Engineer: The target is terephthalate 1,2-dioxygenase from Alphaproteobacteria: MDERAVRLGVQELIGLYAEIIDEDRLEEWPDLFADPCRYQIISRSNHEAGLRQGVMYAATRGMLLDRVFTLRQANLYEPHRYRHVVGPYRFKSIDGNTAIVHTHFITARIMHSGETSLFATGRYLDEIDISGSDYKFCERIVVIDSDQIDTLLAIPL

The starting minibinder is: MRYLRVQLRIYLDDLDDALIFMTDLGEKYVKFIKKVKKELDDEEVEEVVEEVKRRYKNIFEYFEKRYEDEIDNDKLKEIYDEVMAKLSEVLKQ

The two are predicted to dock like this:
């Protein structure tokens, strides 16, 4: 195990995730995940209480694809973009071909009008498959600091 | 065009979830058109209704193929037909 190489590969995946979302390349987003997987957006309070209730949940790549398709079709929403700023990740463990990584983030939302606001703050709780040349999320839990999550969350975090 | 914000369903895992999603979305679209009708002229309302119908049809066709092997997938068509009829009816009122 070359830990330095693993850290660089993890950094690349985390950076690519933010790039894909922020550049509105959502059709590439499911490819960042293993199949099966876990993607979840949940408030800090619900997460700490051990509750599974959240804003978004997916357990397969197919479910992620379904969400991208329905997002593109269902919403008639005001155009907007995100800008992620991700903090240094914290390597929690390596167990076989899996890395456990926690990363802090802030996401700004930029409306077509130019209005820019702080949209979300929180952290990613990641389980990453490091067995292949392209690292994949087995799990990404997005823990949002606020209990008041915008119910019109269209673009994934 | 006015904006419609639709909260994405927490779970979208199987045919039952898709049926619930289609039902919920359909209700939101009908309510949206009724709201728009109060604020826009007839031509603008027709444009919004046609856009909503196109989007709903695309989602229906996606789920129909997605769950084509499921025993109860004909329920998707039933929901689709009901919502499309309701959307057309709003134009007459």
């Amino acid at each position: 195990m070359d830990e330095r190489a693993v850290r660089l590969g993890v950094q690349e995946l985390i950076g690519l995730y933010a790039e894909i979302i922020d550049e509105d390349r959502l059709e590439e987003w499911p490819d960042l995940f293993a199949d099966p997987c876990r993607y979840q957006i949940i408030s800090r309070s619900n997460h700490e209480a051990g509750l599974r209730q959240g804003v978004m949940y997916a357990a397969t790549r197919g479910m992620l694809l379904d969400r991208v398709f329905t997002l593109r079709q269902a919403n008639l929403y005001e155009p907007h973009r995100y800008r992620h700023v991700v903090g240094p990740y914290r390597f929690k463990s390596i167990d076989g071909n899996t890395a456990i990584v926690h990363t802090h983030f802030i996401t700004a939302r930029i409306m077509h009008s130019g209005e820019t606001s702080l949209f979300a703050t929180g952290r990613y709780l990641d389980e990453i498959d490091i067995s292949g040349s392209d690292y994949k999320f087995c799990e990404r839990i997005v823990v949002i600091d606020s209990d008041q999550i915008d119910t019109l969350l269209a673009i994934p975090l | 065009m006015r904006y419609l914000r639709v909260q994405l369903r927490i779970y979208l895992d199987d045919l039952d979830d898709a049926l619930i999603f289609m039902t919920d979305l359909g209700e939101k679209y009908v309510k949206f058109i009724k709201k728009v009708k109060k604020e826009l002229d007839d031509e603008e309302v027709e444009e919004v209704v046609e856009e909503v119908k196109r989007r709903y049809k695309n989602i229906f066709e996606y789920f129909e193929k997605r769950y084509e092997d499921e025993i109860d997938n004909d329920k998707l068509k039933e929901i689709y037909d009901e919502v499309m009829a309701k959307l057309s009816e709003v134009l007459k009122q």

Analyst: All structures and effects on binding here are computed predictions, not measurements.

Engineer: Binder F63, in helix 2, packs against target T70. Is predicted binding preserved in the F63W variant?

Analyst: Preserved and improved. Tryptophan keeps target T70 and also reaches D66, so the larger ring probably covers more of that helix. This variant becomes the reference, the design that later substitutions build on.

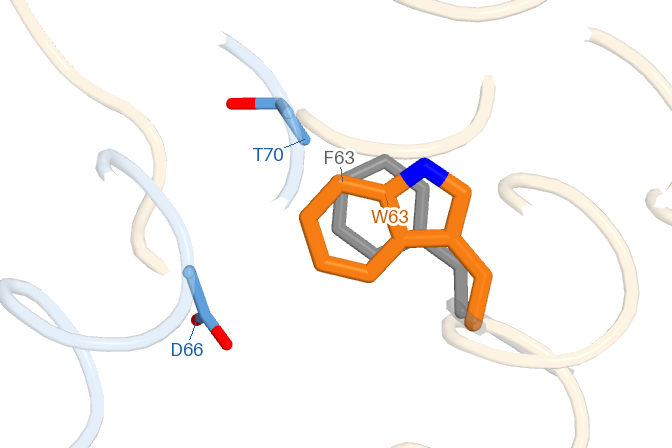
F63W beside target D66 and T70, with the old side chain gray, the new one orange and target residues blue. Only one of the repeated predictions is pictured each time, with dashes for its possible hydrogen bonds; the text follows the consensus of the predictions, so the two can differ.

Engineer: Binder L8, in the N-terminal loop, contacts target L71, and F21, in helix 1, contacts T70. What's the predicted outcome of L8V+F21M?

Analyst: A reduction in binding, so the reference stands. Methionine still meets target T70, but valine has no stable contact, and binder Y3 leaves target L76. Thinner hydrophobic packing may be responsible, though neither substitution is isolated.

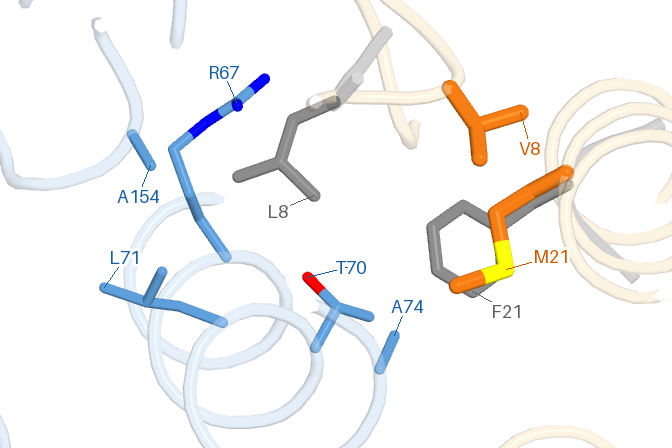
L8V+F21M with target R67, T70, L71 and A74.

Engineer: Binder R66, in helix 2, lies against target D66 and forms a salt bridge with it. Should R66W go into the affinity-maturation round?

Analyst: No; it is predicted to undermine binding severely, and no reliable bound arrangement emerges. A bulky, neutral ring cannot replace the charge pairing, which is the likely problem.

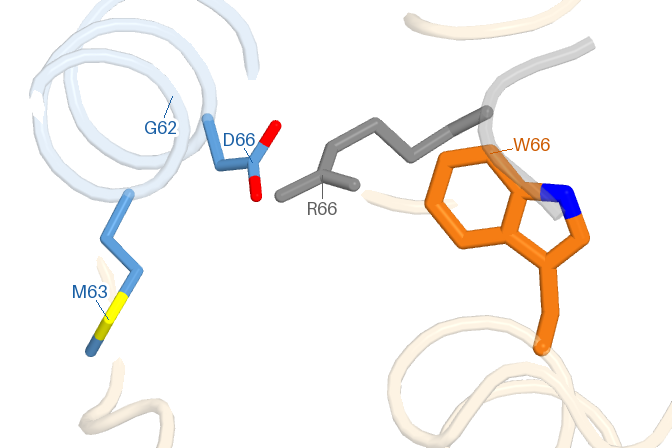
R66W, laid onto the earlier design's pose, near target G62, M63 and D66.

Engineer: In the binder loop, R2 grazes target L76 and Q7 rests on T151. Is R2M+Q7D predicted to strengthen or weaken binding?

Analyst: Neither; it stays about the same, and the reference is unchanged. Methionine also just grazes target L76, while aspartate finds no steady partner. Binder Y11 gains target Q53, and binder R55 loses its hydrogen bond to the target's R72 backbone. The original side chains probably contribute little.

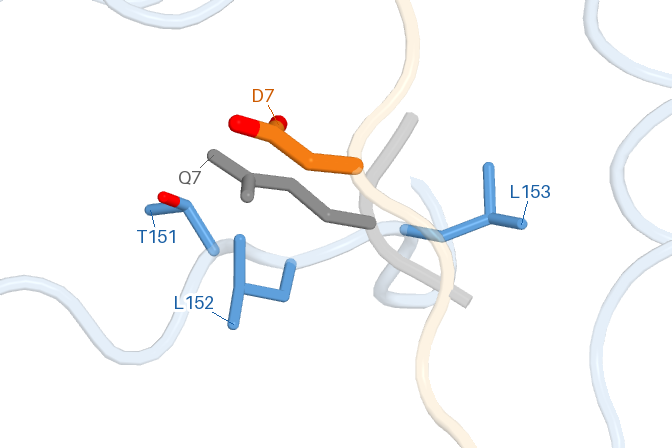
Q7D near target T151, L152 and L153.

Engineer: Binder L8 sits against target L71, and F32, in helix 1, against L76. Is predicted binding preserved with L8V+F32L?

Analyst: Preserved and improved, making this the reference. Valine only brushes target R67, A74 and N75, and leucine only brushes L76. However, the backbone hydrogen bond to target L76 passes from binder L4 to V6, and binder Q7 bonds to target N75. Smaller side chains may let the loop reseat. Since L8V also appears in a weaker variant, its effect cannot be judged apart from its partner.

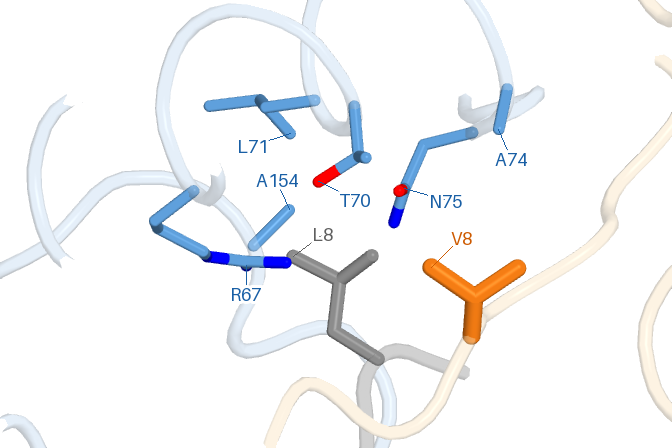
L8V with target R67, L71, A74 and N75.

Engineer: Binder Q7 now hydrogen-bonds to target N75 and touches L152, while I59, in helix 2, contacts F69, T70, Q73 and A74. What's the predicted outcome of Q7I+I59L?

Analyst: An improvement, and both are carried forward. Isoleucine packs against target Y77 and L152, and leucine keeps the same partners as before. Binder V8 now bonds through its backbone to target N75, and binder R9 to the target's L153 backbone. A nonpolar residue plausibly suits that greasy patch, but the credit belongs to the pair.

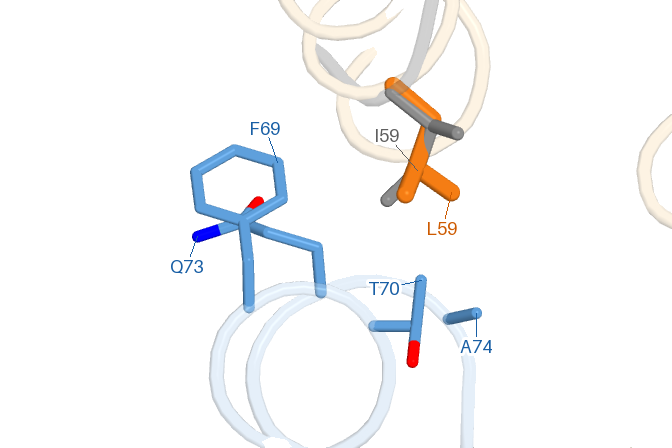
I59L against target F69, T70, Q73 and A74.

Engineer: Binder Y3, in the loop, touches target E78, and L25, in helix 1, touches A74. Should Y3F+L25W go into affinity maturation?

Analyst: No; predicted binding falls sharply. Phenylalanine has no lasting contact. Tryptophan packs on target A74 and N75 and bonds to the A74 backbone, yet binder R9 loses target D150 and L153. The large ring may displace the loop, though the missing tyrosine hydroxyl could also matter.

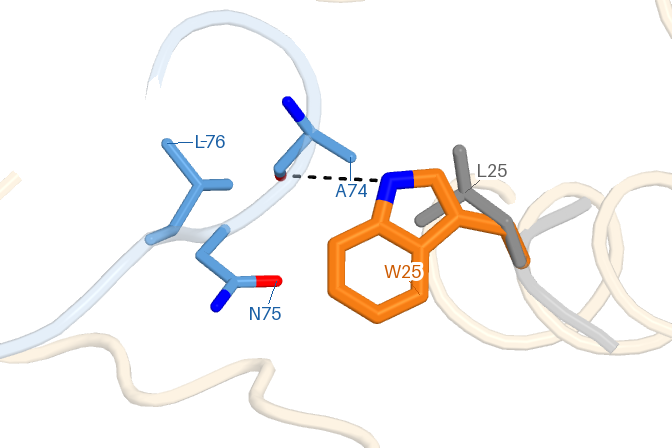
L25W beside target A74, N75 and L76.

Engineer: Binder R5, in the loop, leans on target L152. Is R5H predicted to strengthen or weaken binding?

Analyst: Predicted to weaken it, so arginine stays. Histidine touches target Y77 as well as L152, binder Y29 gains target L76, and binder Y3 loses target E78. These contacts don't clearly explain the decline.

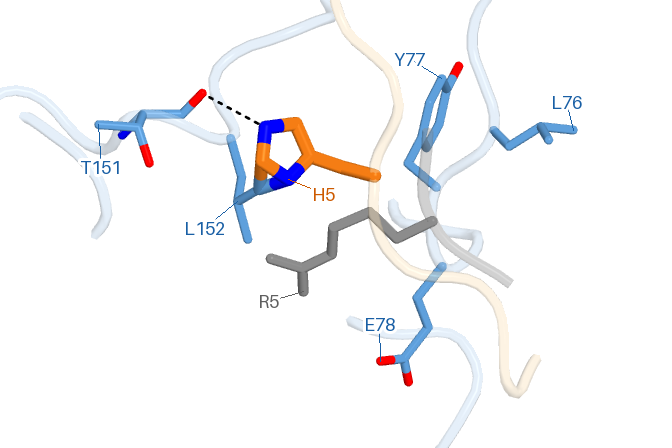
R5H near target Y77, E78 and L152.

Engineer: Binder Y29, in helix 1, hydrogen-bonds to the target's A74 backbone, and L59 contacts target F69, T70, Q73 and A74. Is predicted binding preserved with Y29V+L59W?

Analyst: No, it's greatly reduced. Valine cannot make that hydrogen bond, and tryptophan retains only target A74. Binder L4 also loses its backbone pairing with target Y77. Either the lost hydroxyl or an oversized ring could unsettle the fit.

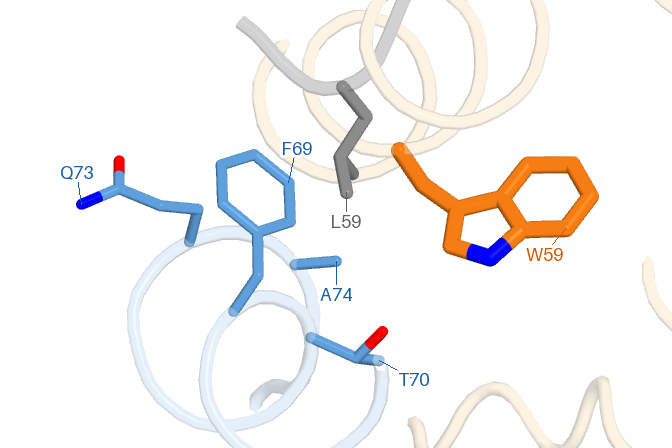
L59W with target F69, T70, Q73 and A74.

Engineer: Back to binder R5, which rests on target L152. What's the predicted outcome of R5T?

Analyst: No meaningful shift, so it isn't adopted. Threonine only skims target L76, Y77 and L152. Arginine's length and charge therefore seem dispensable, and histidine's penalty may reflect its ring shape.

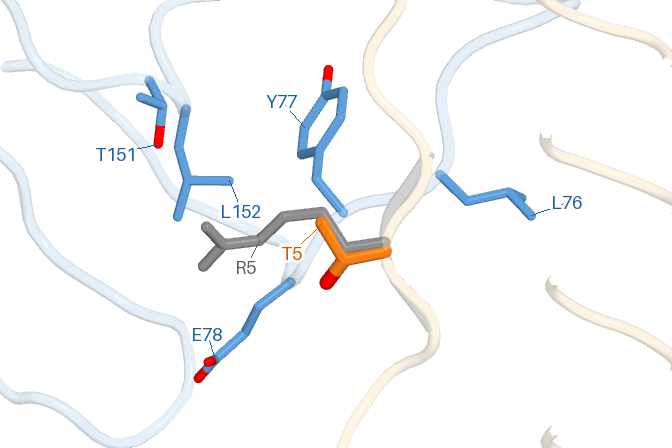
R5T near target L76, Y77 and L152.

Engineer: Binder R9, in the loop, hydrogen-bonds to the backbone of target D150 and L153 and packs against L153. Should R9Q go into affinity maturation?

Analyst: Optional; predicted binding seems unaffected, and the reference keeps arginine. Glutamine holds the bond to target L153 and trades D150 for R67. A neutral hydrogen-bonding side chain apparently suffices.

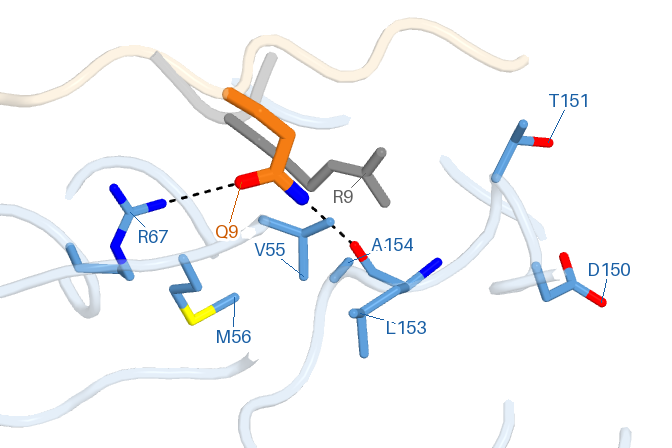
R9Q among target R67, D150 and L153.

Engineer: Is the shorter R9N, replacing that same arginine at target D150 and L153, predicted to strengthen or weaken binding?

Analyst: Neither; it stays about level, and the reference stands. Asparagine retains just the bond to the target's L153 backbone, and binder Y3 slips off target E78. The L153 bond, shared by arginine and both amides, may be the useful one.

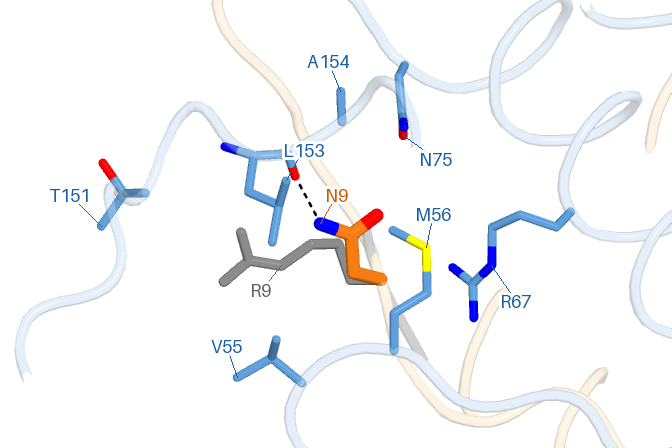
R9N near target V55, R67 and L153.

Engineer: In the binder loop, V6 packs on target L76 and pairs with its backbone, while the I10 backbone bonds to target R67. Is predicted binding preserved with V6L+I10P?

Analyst: Preserved and improved, giving a new reference. Both positions keep those interactions. Binder I7 gains target A154 and binder N58 gains Q73, while binder R9 picks up target M56 and releases D150. Leucine may cover target L76 better and proline may stiffen the loop, but their effects aren't separable.

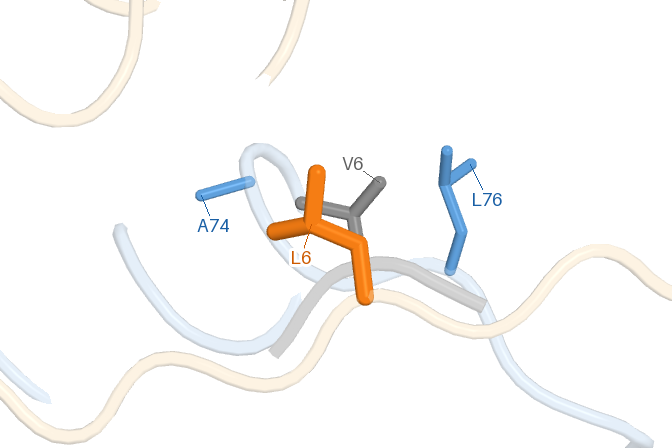
V6L beside target A74 and L76.

Engineer: Binder Y67, in helix 2, makes only glancing contact with target D66. What's the predicted outcome of Y67E?

Analyst: A large reduction in binding. Glutamate makes no steady contact, and the binder loop loses interactions with target L76, M56 and R67, despite a new salt bridge from binder R5 to target E78. Target D66 may repel the added negative charge, or the tyrosine may support the binder's own fold.

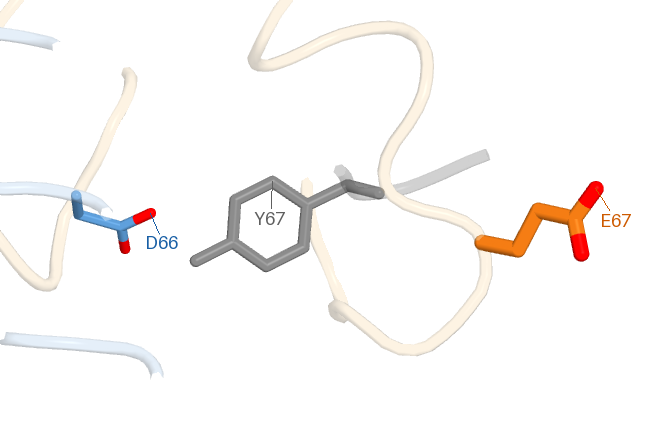
Y67E near target D66.

Engineer: Binder R5 now forms a salt bridge with target D150, bonds to T151 and touches L152. Binder R9 bonds to the backbone of target V55 and L153 and packs on M56 and L153. Should R5T+R9N go into affinity maturation?

Analyst: Optional; predicted binding hardly moves, so the reference stays. Threonine merely grazes target L76 and L152, while asparagine keeps M56 and the L153 bond and adds a bond to R67. Even with its salt bridge, binder R5 appears replaceable.

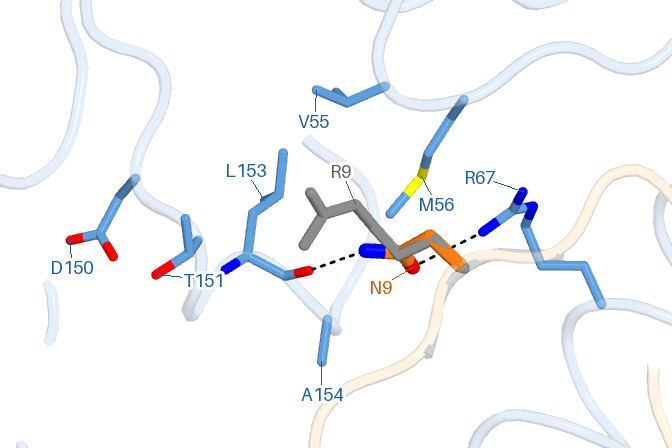
R9N with target M56, R67 and L153.

Engineer: Binder W63 lies against target D66. Is W63A predicted to strengthen or weaken binding?

Analyst: Predicted to weaken it greatly. Alanine has no stable target contact, binder L12 loses target T70, and binder P10 loses its bond to target R67. Given the earlier gain over phenylalanine, ring bulk here probably both covers the target and braces the binder loop.

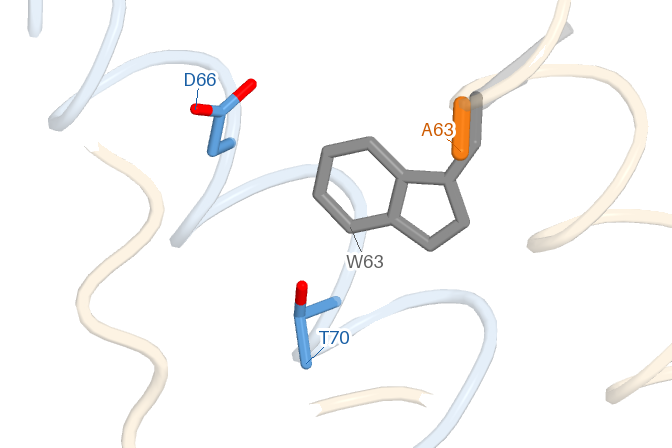
W63A near target D66 and T70.

Engineer: Binder R9 engages target V55, M56 and L153, and binder L25 touches target A74. Is predicted binding preserved with R9H+L25F?

Analyst: No, it's heavily reduced. Histidine keeps target M56 and the L153 bond and adds R67, while phenylalanine reaches A74 and N75. But binder L12 and D13 come away from the target helix. Both variants with an aromatic at binder position 25 fare badly, suggesting crowding, though each carries another substitution.

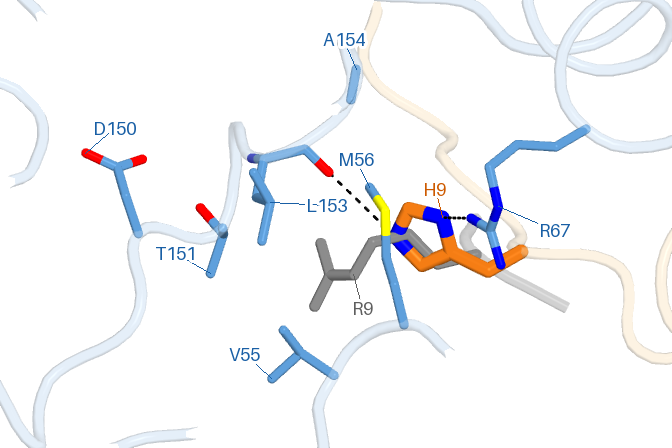
R9H among target M56, R67 and L153.

Engineer: Binder I7 packs against target Y77, L152 and A154, and binder L59 against target F69, T70, Q73 and A74. What's the predicted outcome of I7Q+L59Y?

Analyst: A severe reduction, with no dependable bound structure to inspect. Earlier references tolerate glutamine at binder position 7, and the L59W-containing variant also fares badly, so the ring at 59 is the likelier cause, though it isn't isolated.

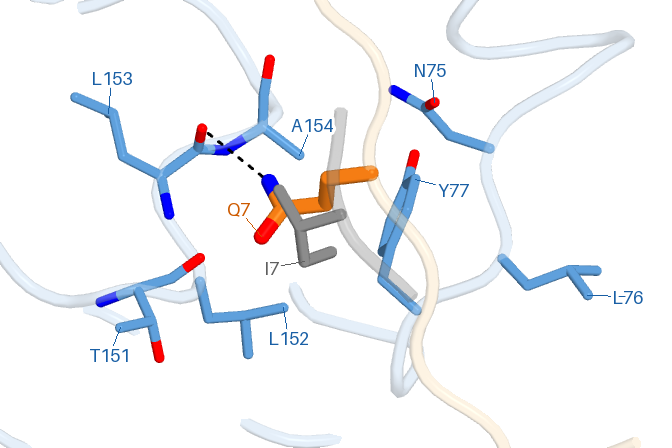
I7Q near target Y77, L152 and A154.

Engineer: Which design comes out best overall?

Analyst: The one combining F63W, L8V+F32L, Q7I+I59L and V6L+I10P. It is predicted to bind far better than the start, with a confidently modelled interface: MRYLRLIVRPYLDDLDDALIFMTDLGEKYVKLIKKVKKELDDEEVEEVVEEVKRRYKNLFEYWEKRYEDEIDNDKLKEIYDEVMAKLSEVLKQ

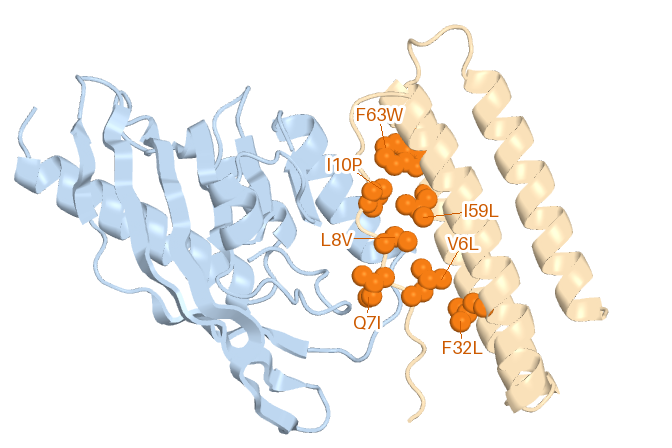
The final complex, with the target pale blue, the binder pale orange and side chains that differ from the start as orange spheres.

Engineer: What does this target want from a binder?

Analyst: The predictions favor a loop laid along target N75, L76 and Y77 through backbone hydrogen bonds, with aliphatic residues at binder positions 6 and 7 and proline at 10. Against the target helix, they favor binder R66 pairing with target D66, a large aromatic at binder 63 and tyrosine at 67. The best design also keeps binder F21 on target T70, leucines at 25 and 59 around target A74, and Y29, R55 and Y62 as hydrogen-bond donors. Binder position 9 accepts arginine or an amide that reaches the target's L153 backbone, and position 5 accepts arginine or threonine.

The predictions argue against histidine at binder 5, alanine at 63, tryptophan at 66 and glutamate at 67. Aromatics at 25 and 59 also look unfavorable, although that evidence comes only from paired substitutions.